# Mutational analysis of a nanobody against an anti-sigma factor antagonist

A lone phenylalanine, set on a strand, was the only aromatic residue in the site studied on this anti-sigma factor antagonist from Methylococcales. The site also took in neighbouring strands, loop residues and a helix bearing both leucines and glutamates. All structures and binding outcomes described here were predicted by computer, and none was measured.

Target sequence: MKIQIKTINGILFLVLEENRLDCRLAIDFKDKVSELVAEGSRLIILDLSAVDFIDSSGIGCLVTSLKLLGPQGRIVIWGLKAPVESMFKLTRMDRVFKLCSSEEQALQAVLN

Starting nanobody: EVQLLESGGGLVQPGGSLRLSCAASGRPVSLLVMAWFRQAPGKERELVSEIDLPGKITYADSVKGRFTISRDNSKNTLYLQMNSLKPEDTAVYYCNAVYYTSRRDYNYWGQGTLVTVSS

This is the structural model for those sequences.
């Protein structure tokens, strides 16, 4: 799984450099987040701008990742392409995750 | 794209007080790691105080209890309240801001404001 990770002041900048977040990557993604949570991370900015496709397993791993962060944790997502954004809306995950149009908006959201 | 403009420096007697201001433009101060540095003649630039993204504040040991850093998001301004000033506090004071992104960090400096503490 190609993912860039940067931690600044307890904020994780995650850039998924895969074009699909699906059943093939969902476990690897969840395991990576579990490792980062064990290291103390609670605030995530997730860049999905490279992702062309997400399925139910991909949505599920994001929900699991949010649960792993606990009640103080946050995941803010930005960079969704139209097909992926439509999947979030269809599944009502736009009510669960804060979706932003830029990294700056995501940083504002994760700190509020 | 971030610009920092310091003000409030000047000449003050030992035991006096000054308030430094750093007006930021281009980005909200709430999205910046902001700090005050100082450089005394013949010395290296040293950190005085910092406020990070969650709002955690740190101070150099030499200024604890005398200096207070704060930011006002509505005025987009960083402050340094300096009380009980000593001759050792004489320096040029610089405002610093870092904007962190996933790809690159952007580091900004003001031009400095001189503080002179002498009788």
């Amino acid at each position: 799984m190609k993912i860039q990770i940067k931690t600044i002041n307890g904020i994780l900048f995650l850039v998924l450099e895969e074009n699909r977040l699906d059943c093939r990557l969902a476990i690897d993604f969840k395991d990576k987040v579990s490792e980062l949570v064990a290291e103390g991370s609670r605030l995530i900015i997730l860049d999905l701008s490279a992702v062309d496709f997400i399925d139910s397993s991909g949505i599920g791993c994001l929900v699991t990742s949010l649960k792993l962060l606990g009640p103080q944790g946050r995941i803010v997502i930005w960079g969704l392409k139209a097909p992926v954004e439509s999947m979030f809306k269809l599944t009502r995950m736009d009510r669960v995750f804060k979706l932003c149009s830029s990294e700056e908006q995501a940083l504002q959201a994760v700190l509020n | 794209e971030v610009q920092l403009l310091e003000s409030g420096g000047g000449l003050v007697q030992p035991g006096g007080s000054l308030r430094l201001s750093c007006a930021a433009s281009g980005r909200p101060v709430s999205l910046l790691v902001m700090a005050w540095f100082r450089q005394a003649p013949g010395k290296e630039r040293e950190l005085v105080s910092e406020i990070d993204l969650p709002g955690k504040i740190t101070y150099a040991d030499s200024v604890k209890g005398r200096f207070t850093i704060s930011r006002d998001n509505s005025k987009n301004t960083l402050y340094l309240q300096m009380n009980s000033l000593k001759p050792e506090d004489t320096a040029v004071y610089y405002c610093n801001a870092v904007y962190y992104t996933s790809r690159r960090d952007y580091n900004y400096w003001g031009q400095g404001t001189l503080v002179t503490v002498s009788s």

Residues were numbered sequentially along each chain, without an antibody numbering scheme. Each design mutated the best binder so far, termed the parent sequence.

## 1. S30T/L31Q/T101K

In the binder's CDR1, Ser30 grazed target Leu111, and Leu31 lay against target Glu104, Leu107 and Gln108. In CDR3, Thr101 made a backbone hydrogen bond to target Lys6. Carrying S30T/L31Q/T101K, the binder was predicted to attach far less firmly. No reliable binding geometry emerged, and the loss could not be assigned to one mutation.

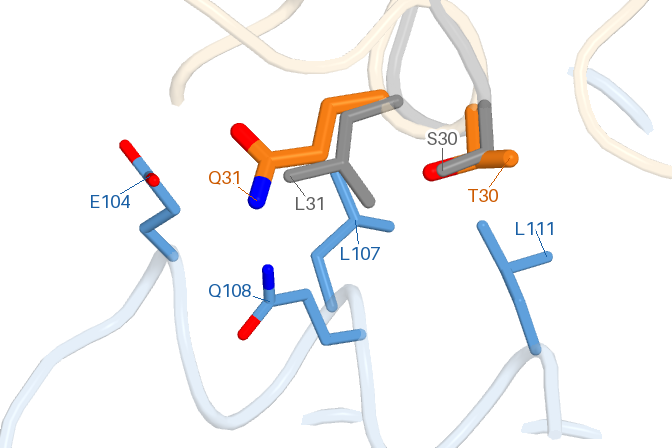
L31Q and S30T overlaid on the parent's pose, with old side chains in gray, new ones in orange, and target Glu104, Leu107, Gln108 and Leu111 in blue. In every panel, a dashed line is a polar contact in that particular model; the discussion ignores those that don't recur across predictions.

## 2. L31M

L31M replaced the branched leucine on the target helix with a flexible, unbranched methionine. Its effect was to weaken predicted binding greatly. Methionine still met target Glu104, Leu107 and Gln108, suggesting that shape mattered here as well as hydrophobicity.

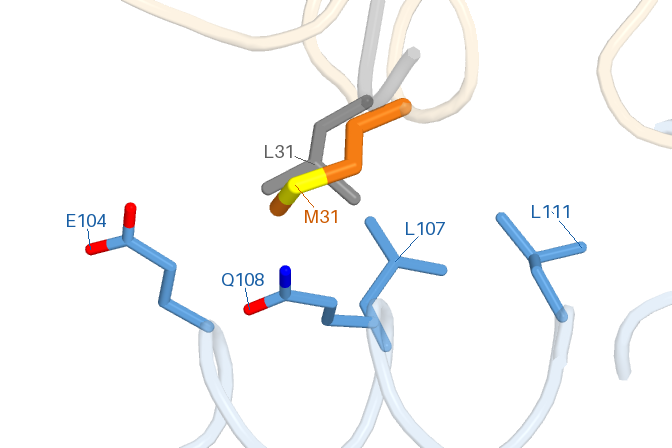
L31M beside target Glu104, Leu107, Gln108 and Leu111.

## 3. Y100N

The binder was modified through Y100N, removing a CDR3 ring that rested on target Ile8, and its predicted affinity fell. Asparagine kept the contact, but a small polar amide probably covered the isoleucine less well.

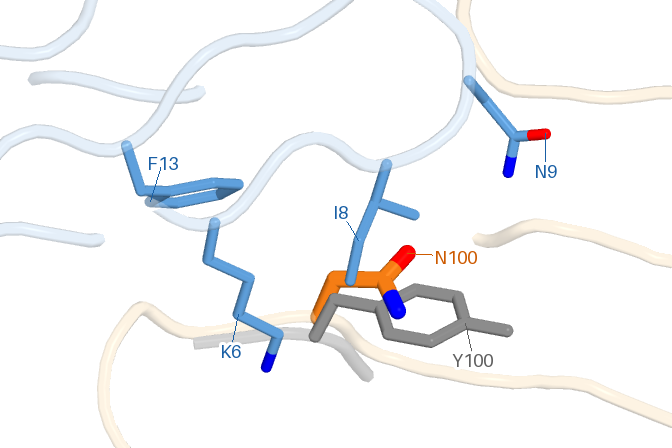
Y100N with target Lys6, Ile8, Asn9 and Phe13.

## 4. T101P

T101P placed proline where the binder made a backbone hydrogen bond to target Lys6. With it, the binder was expected to hold far less firmly. The complex could not be modelled with confidence. Proline lacks an amide hydrogen and restricts the backbone, either of which could have disrupted the pairing.

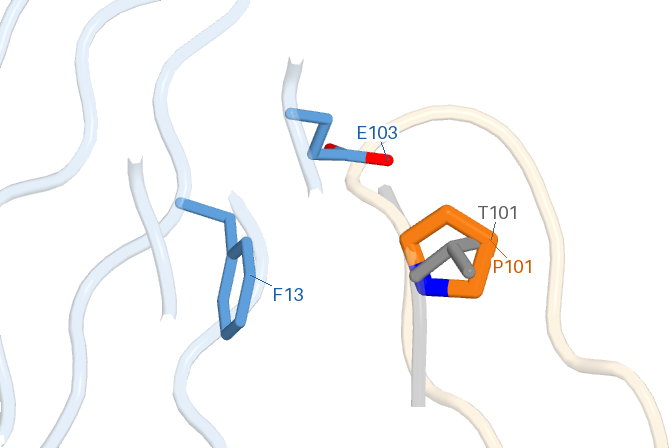
T101P with target Phe13 and Glu103.

## 5. L31V/P54T/D105V

Binder Leu31 lay on the helix, Pro54 in CDR2 touched target Asn9, and Asp105 in CDR3 formed a salt bridge with target Lys6. Together, L31V/P54T/D105V weakened computed binding. Val31 lost target Glu104, Thr54 only brushed Asn9, and the salt bridge vanished. Binder Leu53 gained packing and a backbone hydrogen bond with Asn9, apparently too little to compensate.

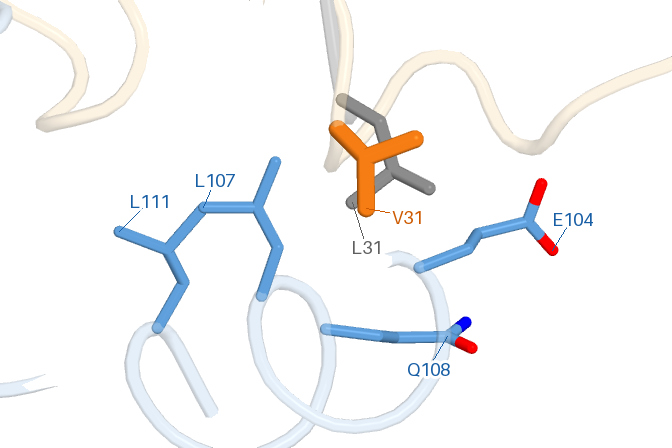
L31V facing target Glu104, Leu107, Gln108 and Leu111.

## 6. V33T

V33T exchanged a methyl for a hydroxyl on a CDR1 residue that scarcely reached target Asn9. Carrying it, the binder was predicted to attach more firmly, and the mutation entered the parent sequence. Threonine's contact was equally marginal, leaving the gain unexplained.

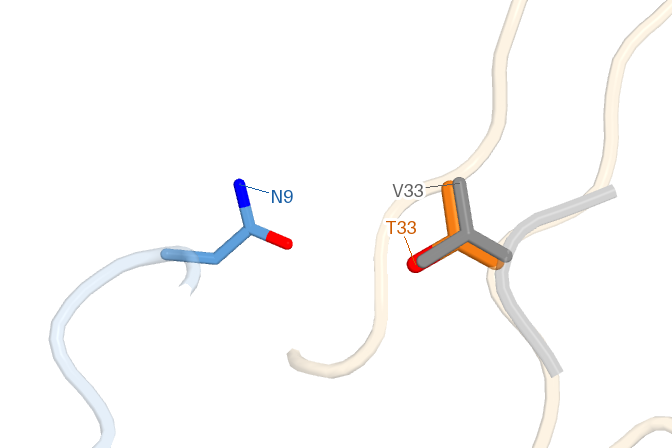
V33T near target Asn9.

## 7. L31F

L31F put an aromatic ring where leucine met target Glu104, Leu107 and Gln108. It sharply weakened modelled binding. Those contacts persisted, but binder Leu53 lost target Leu111, as though the bulkier ring had disturbed neighbouring packing.

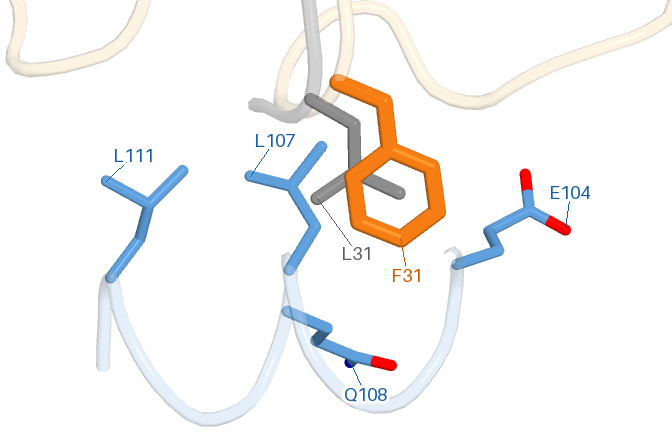
L31F against target Glu104, Leu107, Gln108 and Leu111.

## 8. L53F/Y100W/S102Y

Binder Leu53 spanned target Ile11 and Leu111, and Tyr100 covered target Ile8. Binder Ser102 sat against target Phe13 and hydrogen-bonded to target Glu103. All three were enlarged through L53F/Y100W/S102Y, and predicted affinity fell steeply. No dependable pose was found. Crowding at the small serine's position was plausible, but that mutation was not tested alone.

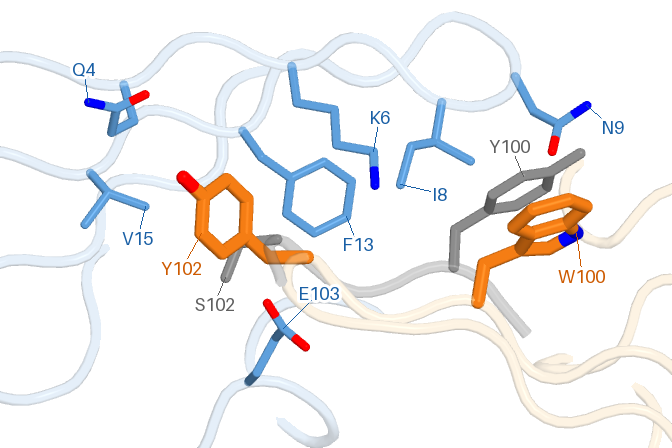
S102Y and Y100W among target Lys6, Ile8, Phe13, Val15 and Glu103.

## 9. L31H/L53F/Y100F

L31H/L53F/Y100F altered the binder's contacts with the target helix, the Ile11 and Leu111 pair, and Ile8, respectively. So changed, the binder was expected to attach far less firmly. Its placement was uncertain; rings may have fitted poorly in place of the leucines, though their effects could not be separated.

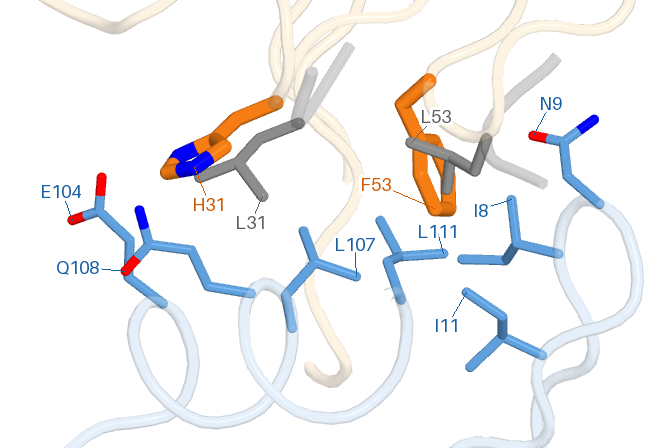
L53F and L31H with target Ile11, Glu104, Leu107, Gln108 and Leu111.

## 10. Y100W

Y100W alone enlarged the ring lying on target Ile8. Its effect was to weaken predicted binding. Tryptophan retained the contact, as asparagine had, so tyrosine's size and shape seemed to suit this surface better than either.

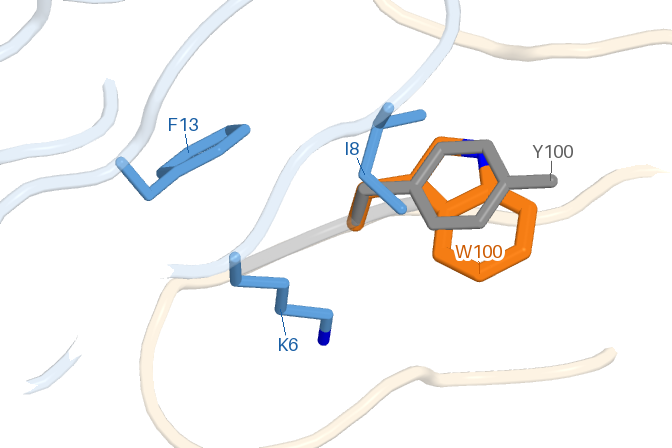
Y100W beside target Lys6, Ile8 and Phe13.

## 11. P54L

The binder was modified through P54L, at the proline touching target Asn9, and its computed affinity rose. Leucine reached target Ile11 and Leu43, probably burying more of the strands' hydrophobic surface. P54L joined V33T in the parent sequence.

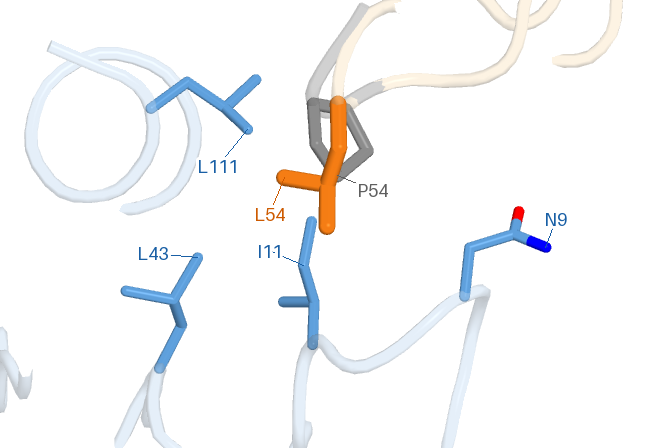
P54L with target Asn9, Ile11, Leu43 and Leu111.

## 12. D105W

D105W replaced the aspartate paired with target Lys6. Carrying it, the binder was predicted to hold much less firmly. Tryptophan found no stable partner, although binder Thr33 gained a hydrogen bond to target Asn9 and binder Leu53 settled against that residue. The lost charge pair was the likeliest cause, consistent with design 5.

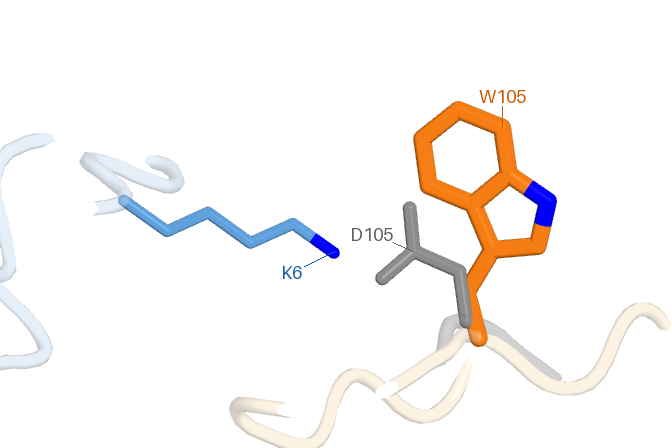
D105W near target Lys6.

## 13. L31F

L31F was applied to the updated parent sequence, whose leucine still met target Glu104, Leu107 and Gln108. It again weakened modelled binding severely. This time the ring lost Leu107, reinforcing the inference that it fitted the helix poorly.

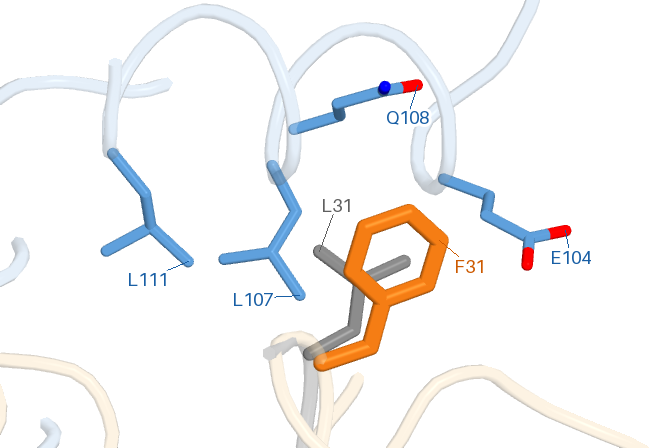
L31F alongside target Glu104, Leu107, Gln108 and Leu111.

## 14. S30Y

The binder was altered through S30Y, at the serine skimming target Leu111, and its predicted affinity held roughly steady. Tyrosine lay against target Gln108 and hydrogen-bonded to it, while binder Tyr99 gained a hydrogen bond to target Glu104. These bonds may merely have replaced bonds to water. The parent sequence was unchanged.

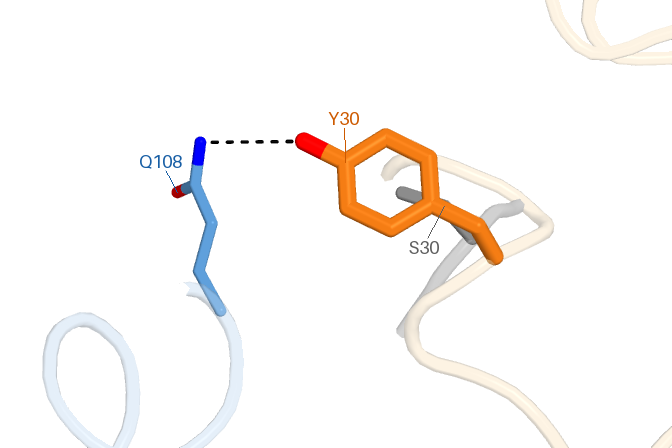
S30Y beside target Gln108.

## 15. L31I

L31I moved the branch point of the side chain contacting target Glu104, Leu107 and Gln108. With it, the binder was expected to attach about as firmly, and the parent sequence was retained. Isoleucine kept the same partners, suggesting that a branched aliphatic residue of leucine's size sufficed.

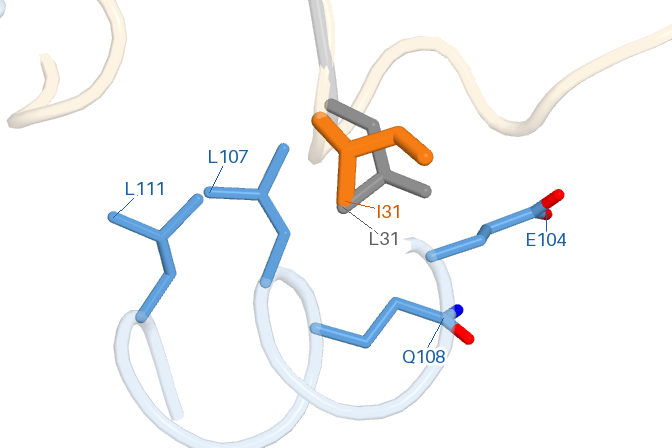
L31I facing target Glu104, Leu107, Gln108 and Leu111.

## 16. S30Y/L31I/V98T

S30Y/L31I/V98T combined the preceding helix-facing mutations with one at binder Val98, a CDR3 residue without lasting target contact. The combination strengthened predicted binding and was kept.

Binder Tyr30 now lay against target Gln108, Leu111 and Asn112, hydrogen-bonding to the last. Ile31 added target Leu111 to its partners, binder Arg27 gained packing against target Glu104, and Thr98 still had no regular partner. The adjacent CDR1 residues may have fitted better together, or V98T may have acted indirectly; the designs did not distinguish these explanations.

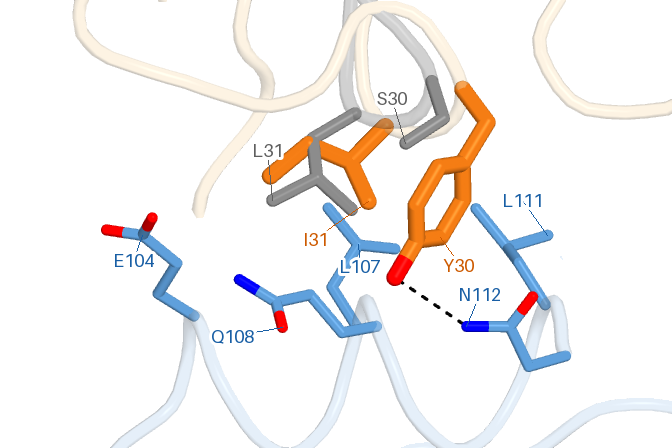
L31I and S30Y with target Glu104, Leu107, Gln108, Leu111 and Asn112.

## Preferences of the site

Design 16, carrying S30Y/L31I/V33T/P54L/V98T, was the best overall and was predicted to bind far better than the starting nanobody.

Final sequence: EVQLLESGGGLVQPGGSLRLSCAASGRPVYILTMAWFRQAPGKERELVSEIDLLGKITYADSVKGRFTISRDNSKNTLYLQMNSLKPEDTAVYYCNATYYTSRRDYNYWGQGTLVTVSS

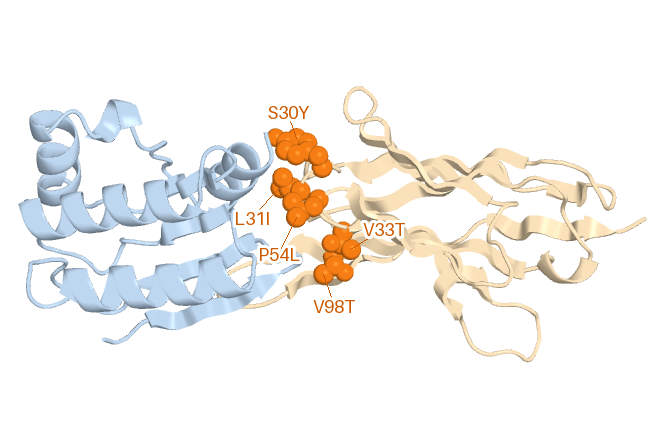
The final complex, with the target in pale blue, the binder in pale orange and the mutated side chains as orange spheres.

The final interface was modelled with confidence. Along the target helix, the predictions favored leucine or isoleucine at binder position 31, with Arg27 forming a salt bridge to target Glu104. Tyrosine at 30 featured in a gain only alongside L31I/V98T. In CDR2, leucines at 53 and 54 covered target Ile11, the former also reaching target Leu111. Threonine was preferred to valine at 33, for no evident reason.

In CDR3, the predictions favored keeping Tyr100 on target Ile8, the backbone hydrogen bond from position 101 to target Lys6, and the negative charge of Asp105 beside that lysine. The small, polar Ser102 remained against target Phe13 and Glu103, while binder Tyr99 rested on the helix. The changes predicted to be best avoided were methionine or phenylalanine at 31, asparagine or tryptophan at 100, proline at 101, and a hydrophobic replacement for the acid at 105.